Mutating a minibinder against a clostridial sigma factor

The target was a sigma-70 family RNA polymerase sigma factor from Clostridia.

Target sequence: MDRLQDEQLVELCLQGKREAFEVLVKRYERQIFSLAYRLTNNYDDAVDLAQEVFLHLFRVLDKFDGDRKFFPWMYRIATNVCYNALKKRPKEFLPLDNVIEFTSLTSDQPEACFESKEIQETVHKAIAELPENFRVPMVLKYLEDMSYQQISEVMNLPVSTIETRLYRGRILLQKRLSNLVERGAKSGLSRG

Starting binder sequence: PPRSPDEPPSEEERAELRRRLDELIEEHGGDVFAALRALIEEALDELQDEWRRRWRARRRREQ

Here is the predicted structure of the unmutated complex.
């Protein structure tokens, strides 16, 4: 079962084999947590949202079009769940501690990537310090590689609003990255 | 009153899931992903009847 394609696992879920859904959870738990953390900039919220994402995913699994790729469909649902939860919260959280914790979770791989890790930490810290209305579209566009149209659908905002927020978000990100580089961050970090 | 199958969890249900998740994290030595998998397994047992209702209704429409 662990070697089946995602779409085959979904079909087994819909036939009543719930063990196939557990395989999907294990396959994607780190990616869903990473998405939730990038959007909320808070570890405890990301844990709560990852669980909500998978429970919601199970409930809507029968809406998946088996002729399409599962991962993009699942990821859109995950993004929607996380963003809707963000809209309900009243306050920002301290992003620095969450950035450090997130980096540790994403670096559980055994590869020797200390330079890549330092660059990712710097970029994630800079994005985490952005106000939420810029942070969310910046995460979706540059870390999750979504199109303007996809972001517009997720956030339920016009494409023109997404473009404006991304434009301003890039300016704020460049400011944050320049400050981090001056404090000793790696100079090889591209503006992005 | 009972929720519709498509309605998200209530605030009370989210609080209970959070508490259970925290317990599972402690039981699994701080491994949040092992705890998350365990919590989802517990929840899937509770959701089995809801999922079977949706699956049965879908089959009728496809016939």
């Amino acid at each position: 079962m662990d070697r089946l394609q995602d779409e085959q696992l979904v079909e087994l879920c819909l036939q009543g084999k719930r063990e196939a859904f557990e395989v999907l959870v294990k396959r994607y738990e780190r990616q869903i947590f990473s998405l939730a953390y990038r959007l909320t900039n808070n570890y405890d919220d990301a844990v709560d949202l990852a669980q909500e994402v998978f429970l919601h995913l199970f409930r809507v699994l029968d809406k998946f079009d088996g002729d399409r790729k599962f991962f993009p469909w699942m990821y859109r649902i995950a993004t929607n769940v996380c963003y809707n939860a963000l809209k309900k919260r009243p306050k920002e959280f301290l992003p620095l501690d969450n950035v450090i914790e997130f980096t540790s979770l994403t670096s559980d791989q055994p590869e020797a990537c200390f330079e890549s890790k330092e660059i990712q930490e710097t970029v994630h810290k800079a994005i985490a310090e952005l106000p939420e209305n810029f942070r969310v579209p910046m995460v979706l566009k540059y870390l999750e590689d979504m199109s303007y149209q996809q972001i517009s659908e997720v956030m339920n905002l016009p494409v023109s609003t997404i473009e404006t927020r991304l434009y301003r978000g890039r300016i704020l990100l460049q400011k944050r990255l320049s400050n981090l580089v001056e404090r000793g961050a790696k100079s090889g970090l591209s503006r992005g | 009153p009972p929720r519709s199958p498509d309605e998200p969890p209530s605030e009370e249900e989210r609080a209970e899931l959070r508490r259970r998740l925290d317990e599972l994290i402690e039981e699994h030595g701080g491994d949040v992903f092992a705890a998350l998998r365990a919590l989802i397994e517990e929840a899937l047992d509770e959701l089995q009847d809801e999922w079977r209702r949706r699956w049965r209704a879908r089959r009728r429409r496809e016939q």

Every structure and every effect on binding described here came from computation, and none was measured.

1. The first mutant combined R14->L in the binder's first helix with F33->I in its second. Versus the parent sequence, it was predicted to bind worse. One mutation removed a positive charge, and the other traded an aromatic ring for a smaller, branched side chain. Neither parent nor mutant could be placed reliably on the target, so there were no contacts to explain the difference. We kept the starting sequence.

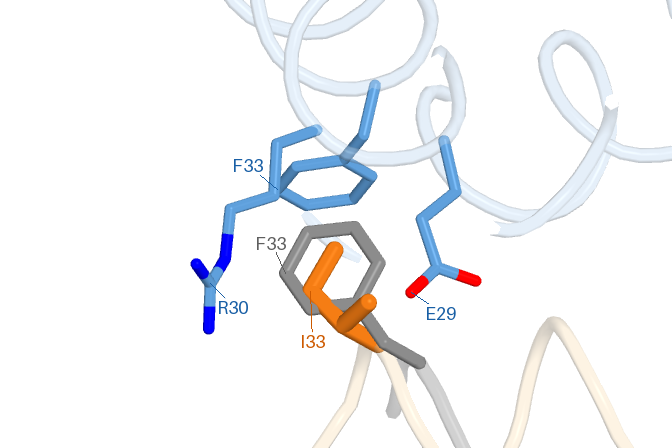
Binder mutation F33->I is shown near target E29, R30 and F33, with the old side chain in gray, the new one in orange and the target's residues in blue. Only one of the repeated predictions is pictured each time, with dashes for its possible hydrogen bonds; the discussion ignores those that don't recur across predictions.

2. With E41->R in the second helix and E50->P in the third, the mutant was predicted to outperform the parent sequence. A well-defined complex now appeared. Binder R41 lay against target E22 and formed a salt bridge with it, while binder P50 rested on target F58 and R59. A glutamate at 41 would probably have been repelled by E22, and proline offered a compact, nonpolar surface to the ring of F58. Either mutation could have driven the gain, and both were carried forward.

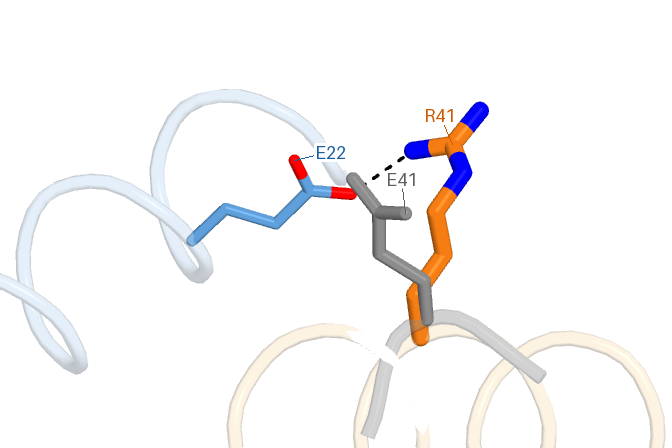
Binder mutation E41->R is shown with target E22.

3. Next came R14->K in the first helix and R54->L in the third. This mutant was expected to bind less tightly than the parent sequence. In the parent, binder R14 formed a salt bridge with target E52, and binder R54 both paired with target D62 and hydrogen-bonded to the backbone of target R59. Lysine kept the charge at 14 with a shorter reach, while leucine could make neither polar interaction at 54. The mutant had no dependable placement, and this pair alone could not tell us which mutation was responsible.

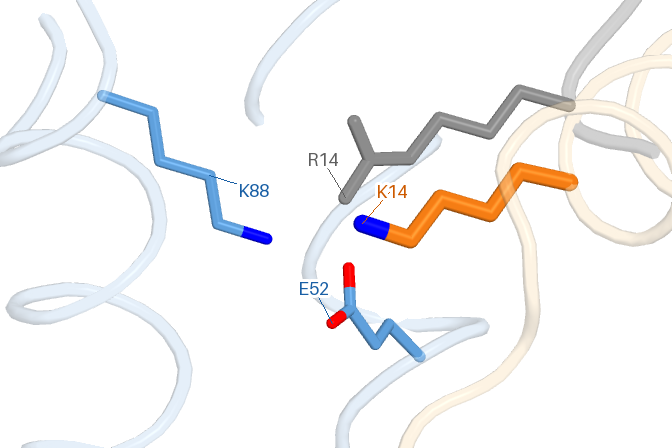
Binder mutation R14->K is shown with target E52 and K88.

4. Against the target, the R52->V mutant performed worse than the parent sequence in the prediction. Binder R52, in the third helix, had leaned on target G16, a loop residue with no side chain. With valine, the binding arrangement became uncertain. Perhaps valine was too short to reach that stretch of backbone, or perhaps its branching next to the main chain suited the helix less well. The arginine stayed.

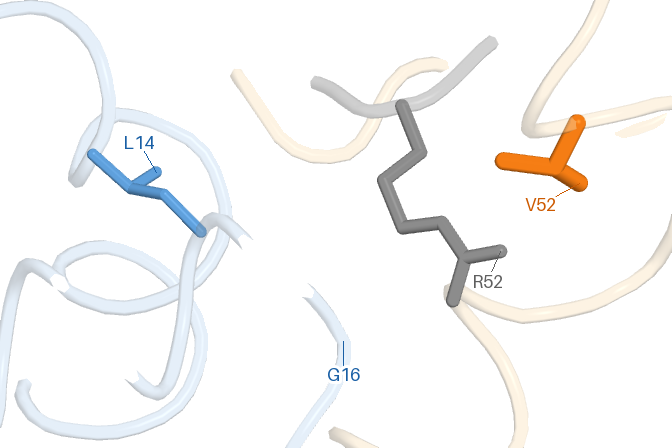
Binder mutation R52->V is shown with target L14 and G16, the mutant being laid onto the parent's pose.

5. We then came to R54->L by itself. Compared with the parent sequence, it was predicted to bind more weakly. Leucine gave up the salt bridge to target D62 and the hydrogen bond to the backbone of target R59, and no reliable complex remained. So this mutation was enough to do harm without R14->K. The likely reading was that, as this particular parent sat on the target, the third helix depended on those polar links.

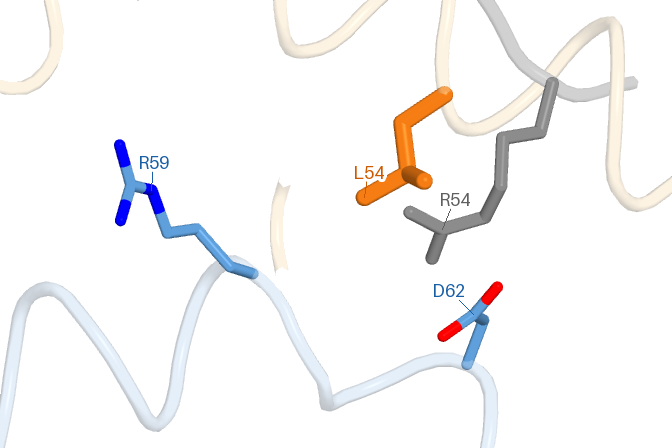
Binder mutation R54->L is shown with target R59 and D62.

6. When R14->K was paired with R41->Q, the parent sequence remained the better predicted binder. The parent's R14 and R41 had formed salt bridges with target E52 and E22, respectively, and the mutant could not be positioned with any certainty. Glutamine can donate hydrogen bonds, but it has no charge to offer a glutamate. Losing the attraction to E22 was a plausible cause, although the lysine might also have contributed.

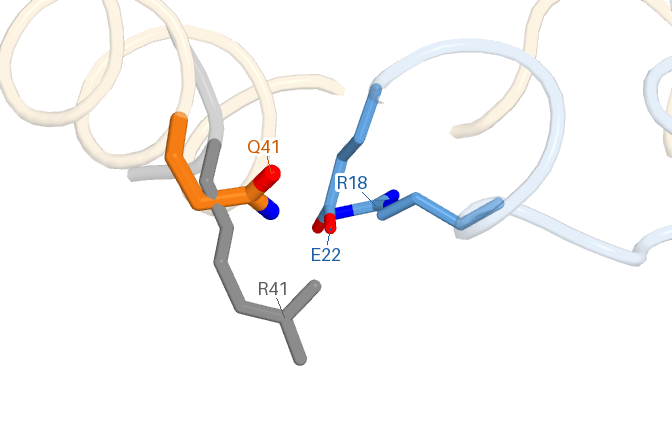
Binder mutation R41->Q is shown with target R18 and E22.

7. The P9->Y mutant, altered in the loop before the first helix, was predicted to bind about as tightly as the parent sequence. Proline had touched target E52, whereas the larger tyrosine lay against target L55 and R59. Elsewhere, binder L21 picked up target Q51, but binder R37 no longer nestled against target E29, and binder P50 drew away from target F58. The gains and losses seemed to cancel, and the parent was retained.

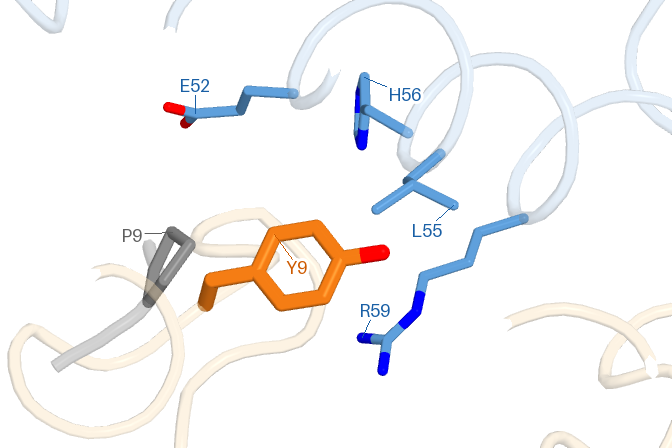
Binder mutation P9->Y is shown with target E52, L55, H56 and R59.

8. The mutant carrying R41->Q and R54->L did worse against the target than the parent sequence, by the computed assessment. It removed the binder arginines that had paired with target E22 and D62, and no trustworthy pose was found. Since R54->L had already hurt this parent on its own, we learned little about the separate cost of glutamine at 41.

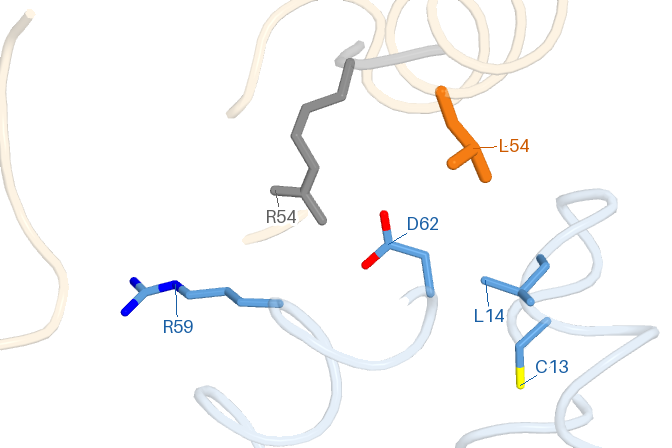
Binder mutation R54->L is shown with target C13, L14, R59 and D62, the mutant being laid onto the parent's pose.

9. Versus the parent sequence, D45->E in the second helix was predicted to bind equally well. The binder's aspartate had only grazed target R18, and the glutamate did the same. The charge was preserved, and the extra methylene made no closer contact, which fitted the neutral result. We stayed with aspartate.

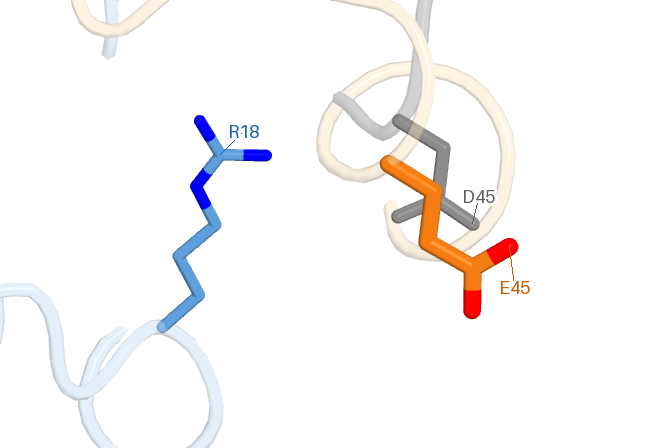
Binder mutation D45->E is shown with target R18.

10. With L17->V in the first helix and F33->W in the second, the parent sequence was expected to stay ahead as a binder. Binder L17 had rested against target Q51, and the binder's F33 had fitted against target E29, R30 and the target's own F33. The mutant had no clear docking position. Valine may have fallen short of its partner, or tryptophan may have been too bulky for the site, but the two effects could not be separated.

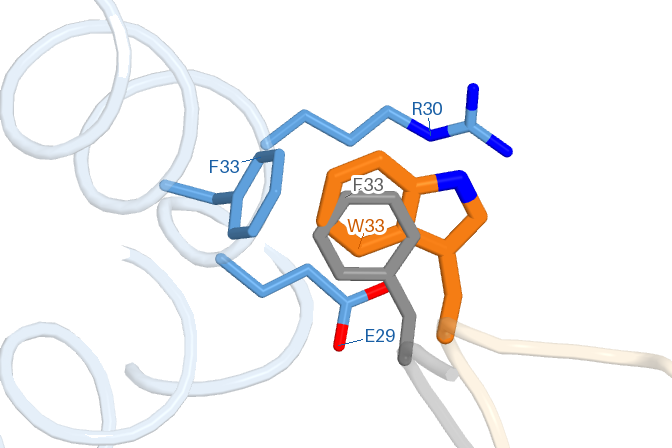
Binder mutation F33->W is shown with target E29, R30 and F33.

11. The mutant with R14->H and R54->M was predicted to bind far less tightly than the parent sequence. Histidine is short and mostly uncharged at neutral pH, making it a poor substitute in the salt bridge to target E52. Methionine is long and flexible, but it could not reproduce arginine's polar links to target R59 and D62. Again the pose became unreliable. Losing both sets of interactions could account for a large drop, though we could not apportion it.

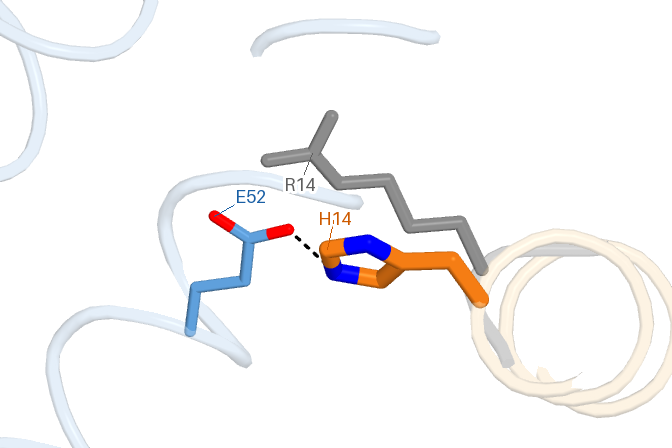
Binder mutation R14->H is shown with target E52.

12. Against the target, the L39->G mutant performed better than the parent sequence in the modelling. This position lay in the second helix, where leucine had pressed against target Q51; glycine hardly reached it. Around it, binder L21 gained contact with Q51, binder R18 settled against target D48, and binder P5 made a backbone hydrogen bond to target R59. Binder P9, I40 and R41 lost their packing with target E52, F21 and E22, respectively. Glycine usually destabilizes a helix, so the benefit may have come from removing bulk and letting the binder seat itself differently. This mutant became the parent.

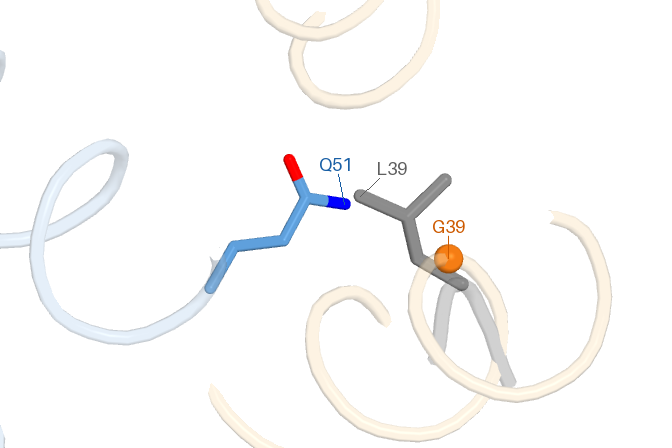
Binder mutation L39->G is shown with target Q51.

13. The third-helix mutation W55->F was predicted to bind on a par with the new parent sequence. Tryptophan had touched target L14, while the smaller phenylalanine made no lasting contact with the target. Binder L44 also lost a backbone hydrogen bond to target R18, and binder D22 came near the similarly charged target D48. The contacts did not explain why these changes cost so little; apparently the tryptophan was not essential. The mutation was not kept.

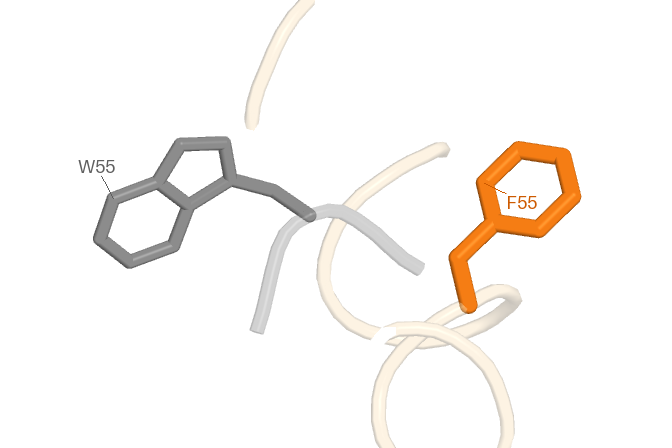
Binder mutation W55->F is shown with the old binder laid onto the new pose and no target residue near enough to draw.

14. Now P9->Y and R54->L were made together, and the mutant was predicted to outperform the parent sequence by a wide margin. In this parent, binder P9 only brushed target R59, and binder R54 no longer held any stable contact. In the mutant, Y9 lay on target L55, and L54 fitted against target L14, F58 and L61, a hydrophobic patch well suited to leucine. Binder W51 also gained target G16 and R18. In exchange, binder P5 and L44 lost their backbone hydrogen bonds, binder I40 left target L55, and binder D22 approached target D48. Why had R54->L hurt earlier? Probably because it then removed working polar interactions, whereas after L39->G the arginine had little to lose. Neither mutation was tested alone in this background, so the credit belonged to the pair, and both were carried forward.

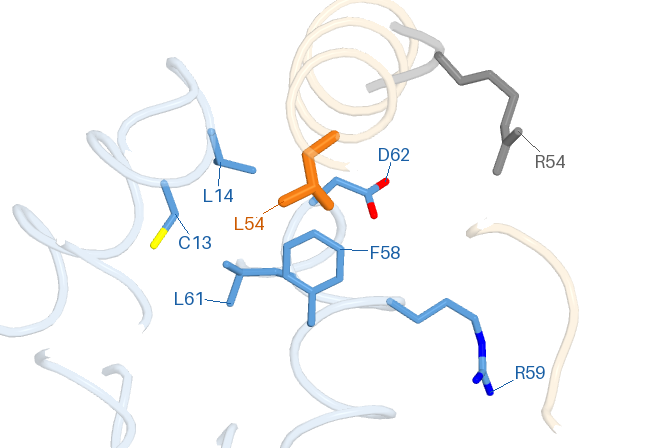
Binder mutation R54->L is shown with target C13, L14, F58, R59, L61 and D62, the old binder being laid onto the new pose.

15. The mutant with P5->K in the opening loop and L44->I in the second helix was expected to bind less tightly than the parent sequence. Lysine lay against target R59, which proline had only skimmed, bringing positive charges together. Isoleucine kept leucine's contacts with target F21 and F58 but lost target L55. Binder W51 let go of target G16, and binder R53 lost its hydrogen bond to the backbone of target R59. New contacts, including a salt bridge from binder D6 to target K63 and binder I40 returning to L55, evidently did not compensate. Either the added charge or the altered branching could have been responsible.

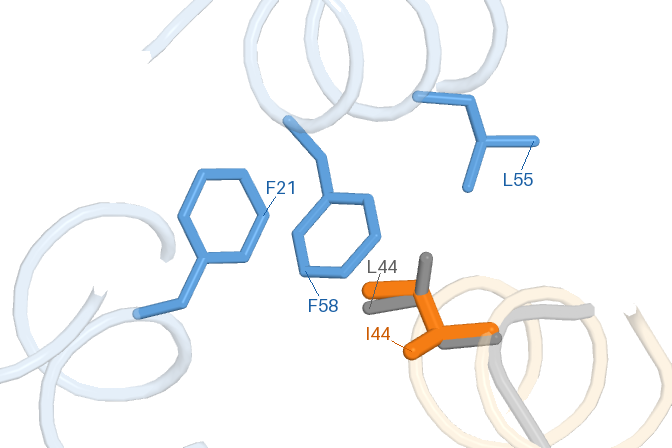
Binder mutation L44->I is shown with target F21, L55 and F58.

16. Against the target, the R37->I mutant performed far worse than the parent sequence in the prediction. Binder R37, in the second helix, had lain along target K26 and formed a salt bridge with target E29. Isoleucine kept the contact with K26 but could not supply the charge. Farther away, binder W51 lost target F21, and binder R53 lost its links to target R59 and D62, while binder I40 gained target L55. This suggested that the salt bridge helped hold the whole binder in register. The arginine was retained.

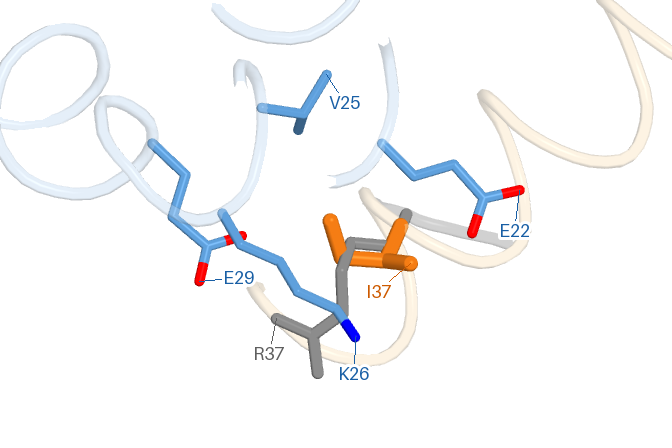
Binder mutation R37->I is shown with target E22, V25, K26 and E29.

The best design overall was therefore mutant 14, carrying P9->Y, L39->G, E41->R, E50->P and R54->L. It had a confidently modelled interface and was predicted to bind far better than the starting sequence.

Final binder sequence: PPRSPDEPYSEEERAELRRRLDELIEEHGGDVFAALRAGIREALDELQDPWRRLWRARRRREQ

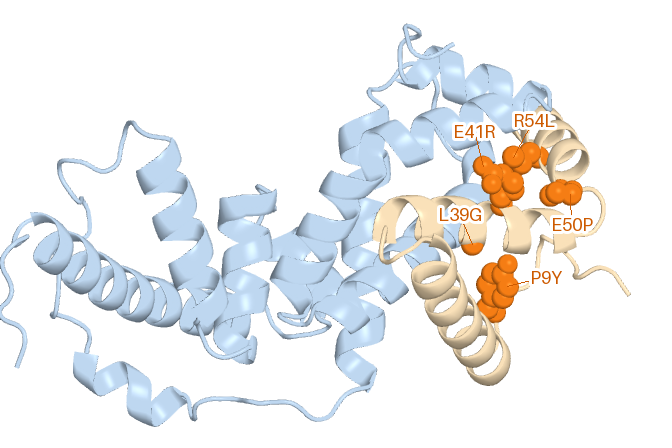
The whole final complex is shown with the target in pale blue, the binder in pale orange and the side chains that differ from the start as orange spheres.

So what did this target want? The predictions favored a nonpolar center, with binder L44, W51 and L54 covering target L14, F21, L55, F58 and L61 between them. Binder I40, L47 and P50 extended that surface, Y9 and L17 lay on target L55, and F33 met the target's F33. Around the center, they favored long, positive side chains facing acids: binder R37 at target E29, R41 at E22, R18 at E52, and R53 and R61 at D62. Of these, only R37 was tested by a single mutation, and many other contacts were never probed.

The predictions also favored minimal bulk at binder position 39, while tolerating glutamate at 45 and phenylalanine at 55. They argued against isoleucine at 37 and valine at 52, and less conclusively against the paired mutations involving 5, 14, 17, 33 and 44, or glutamine at 41. At 54, the preference depended on context: arginine while it reached target D62, and leucine, alongside Y9 and G39, once it could meet the hydrophobic patch.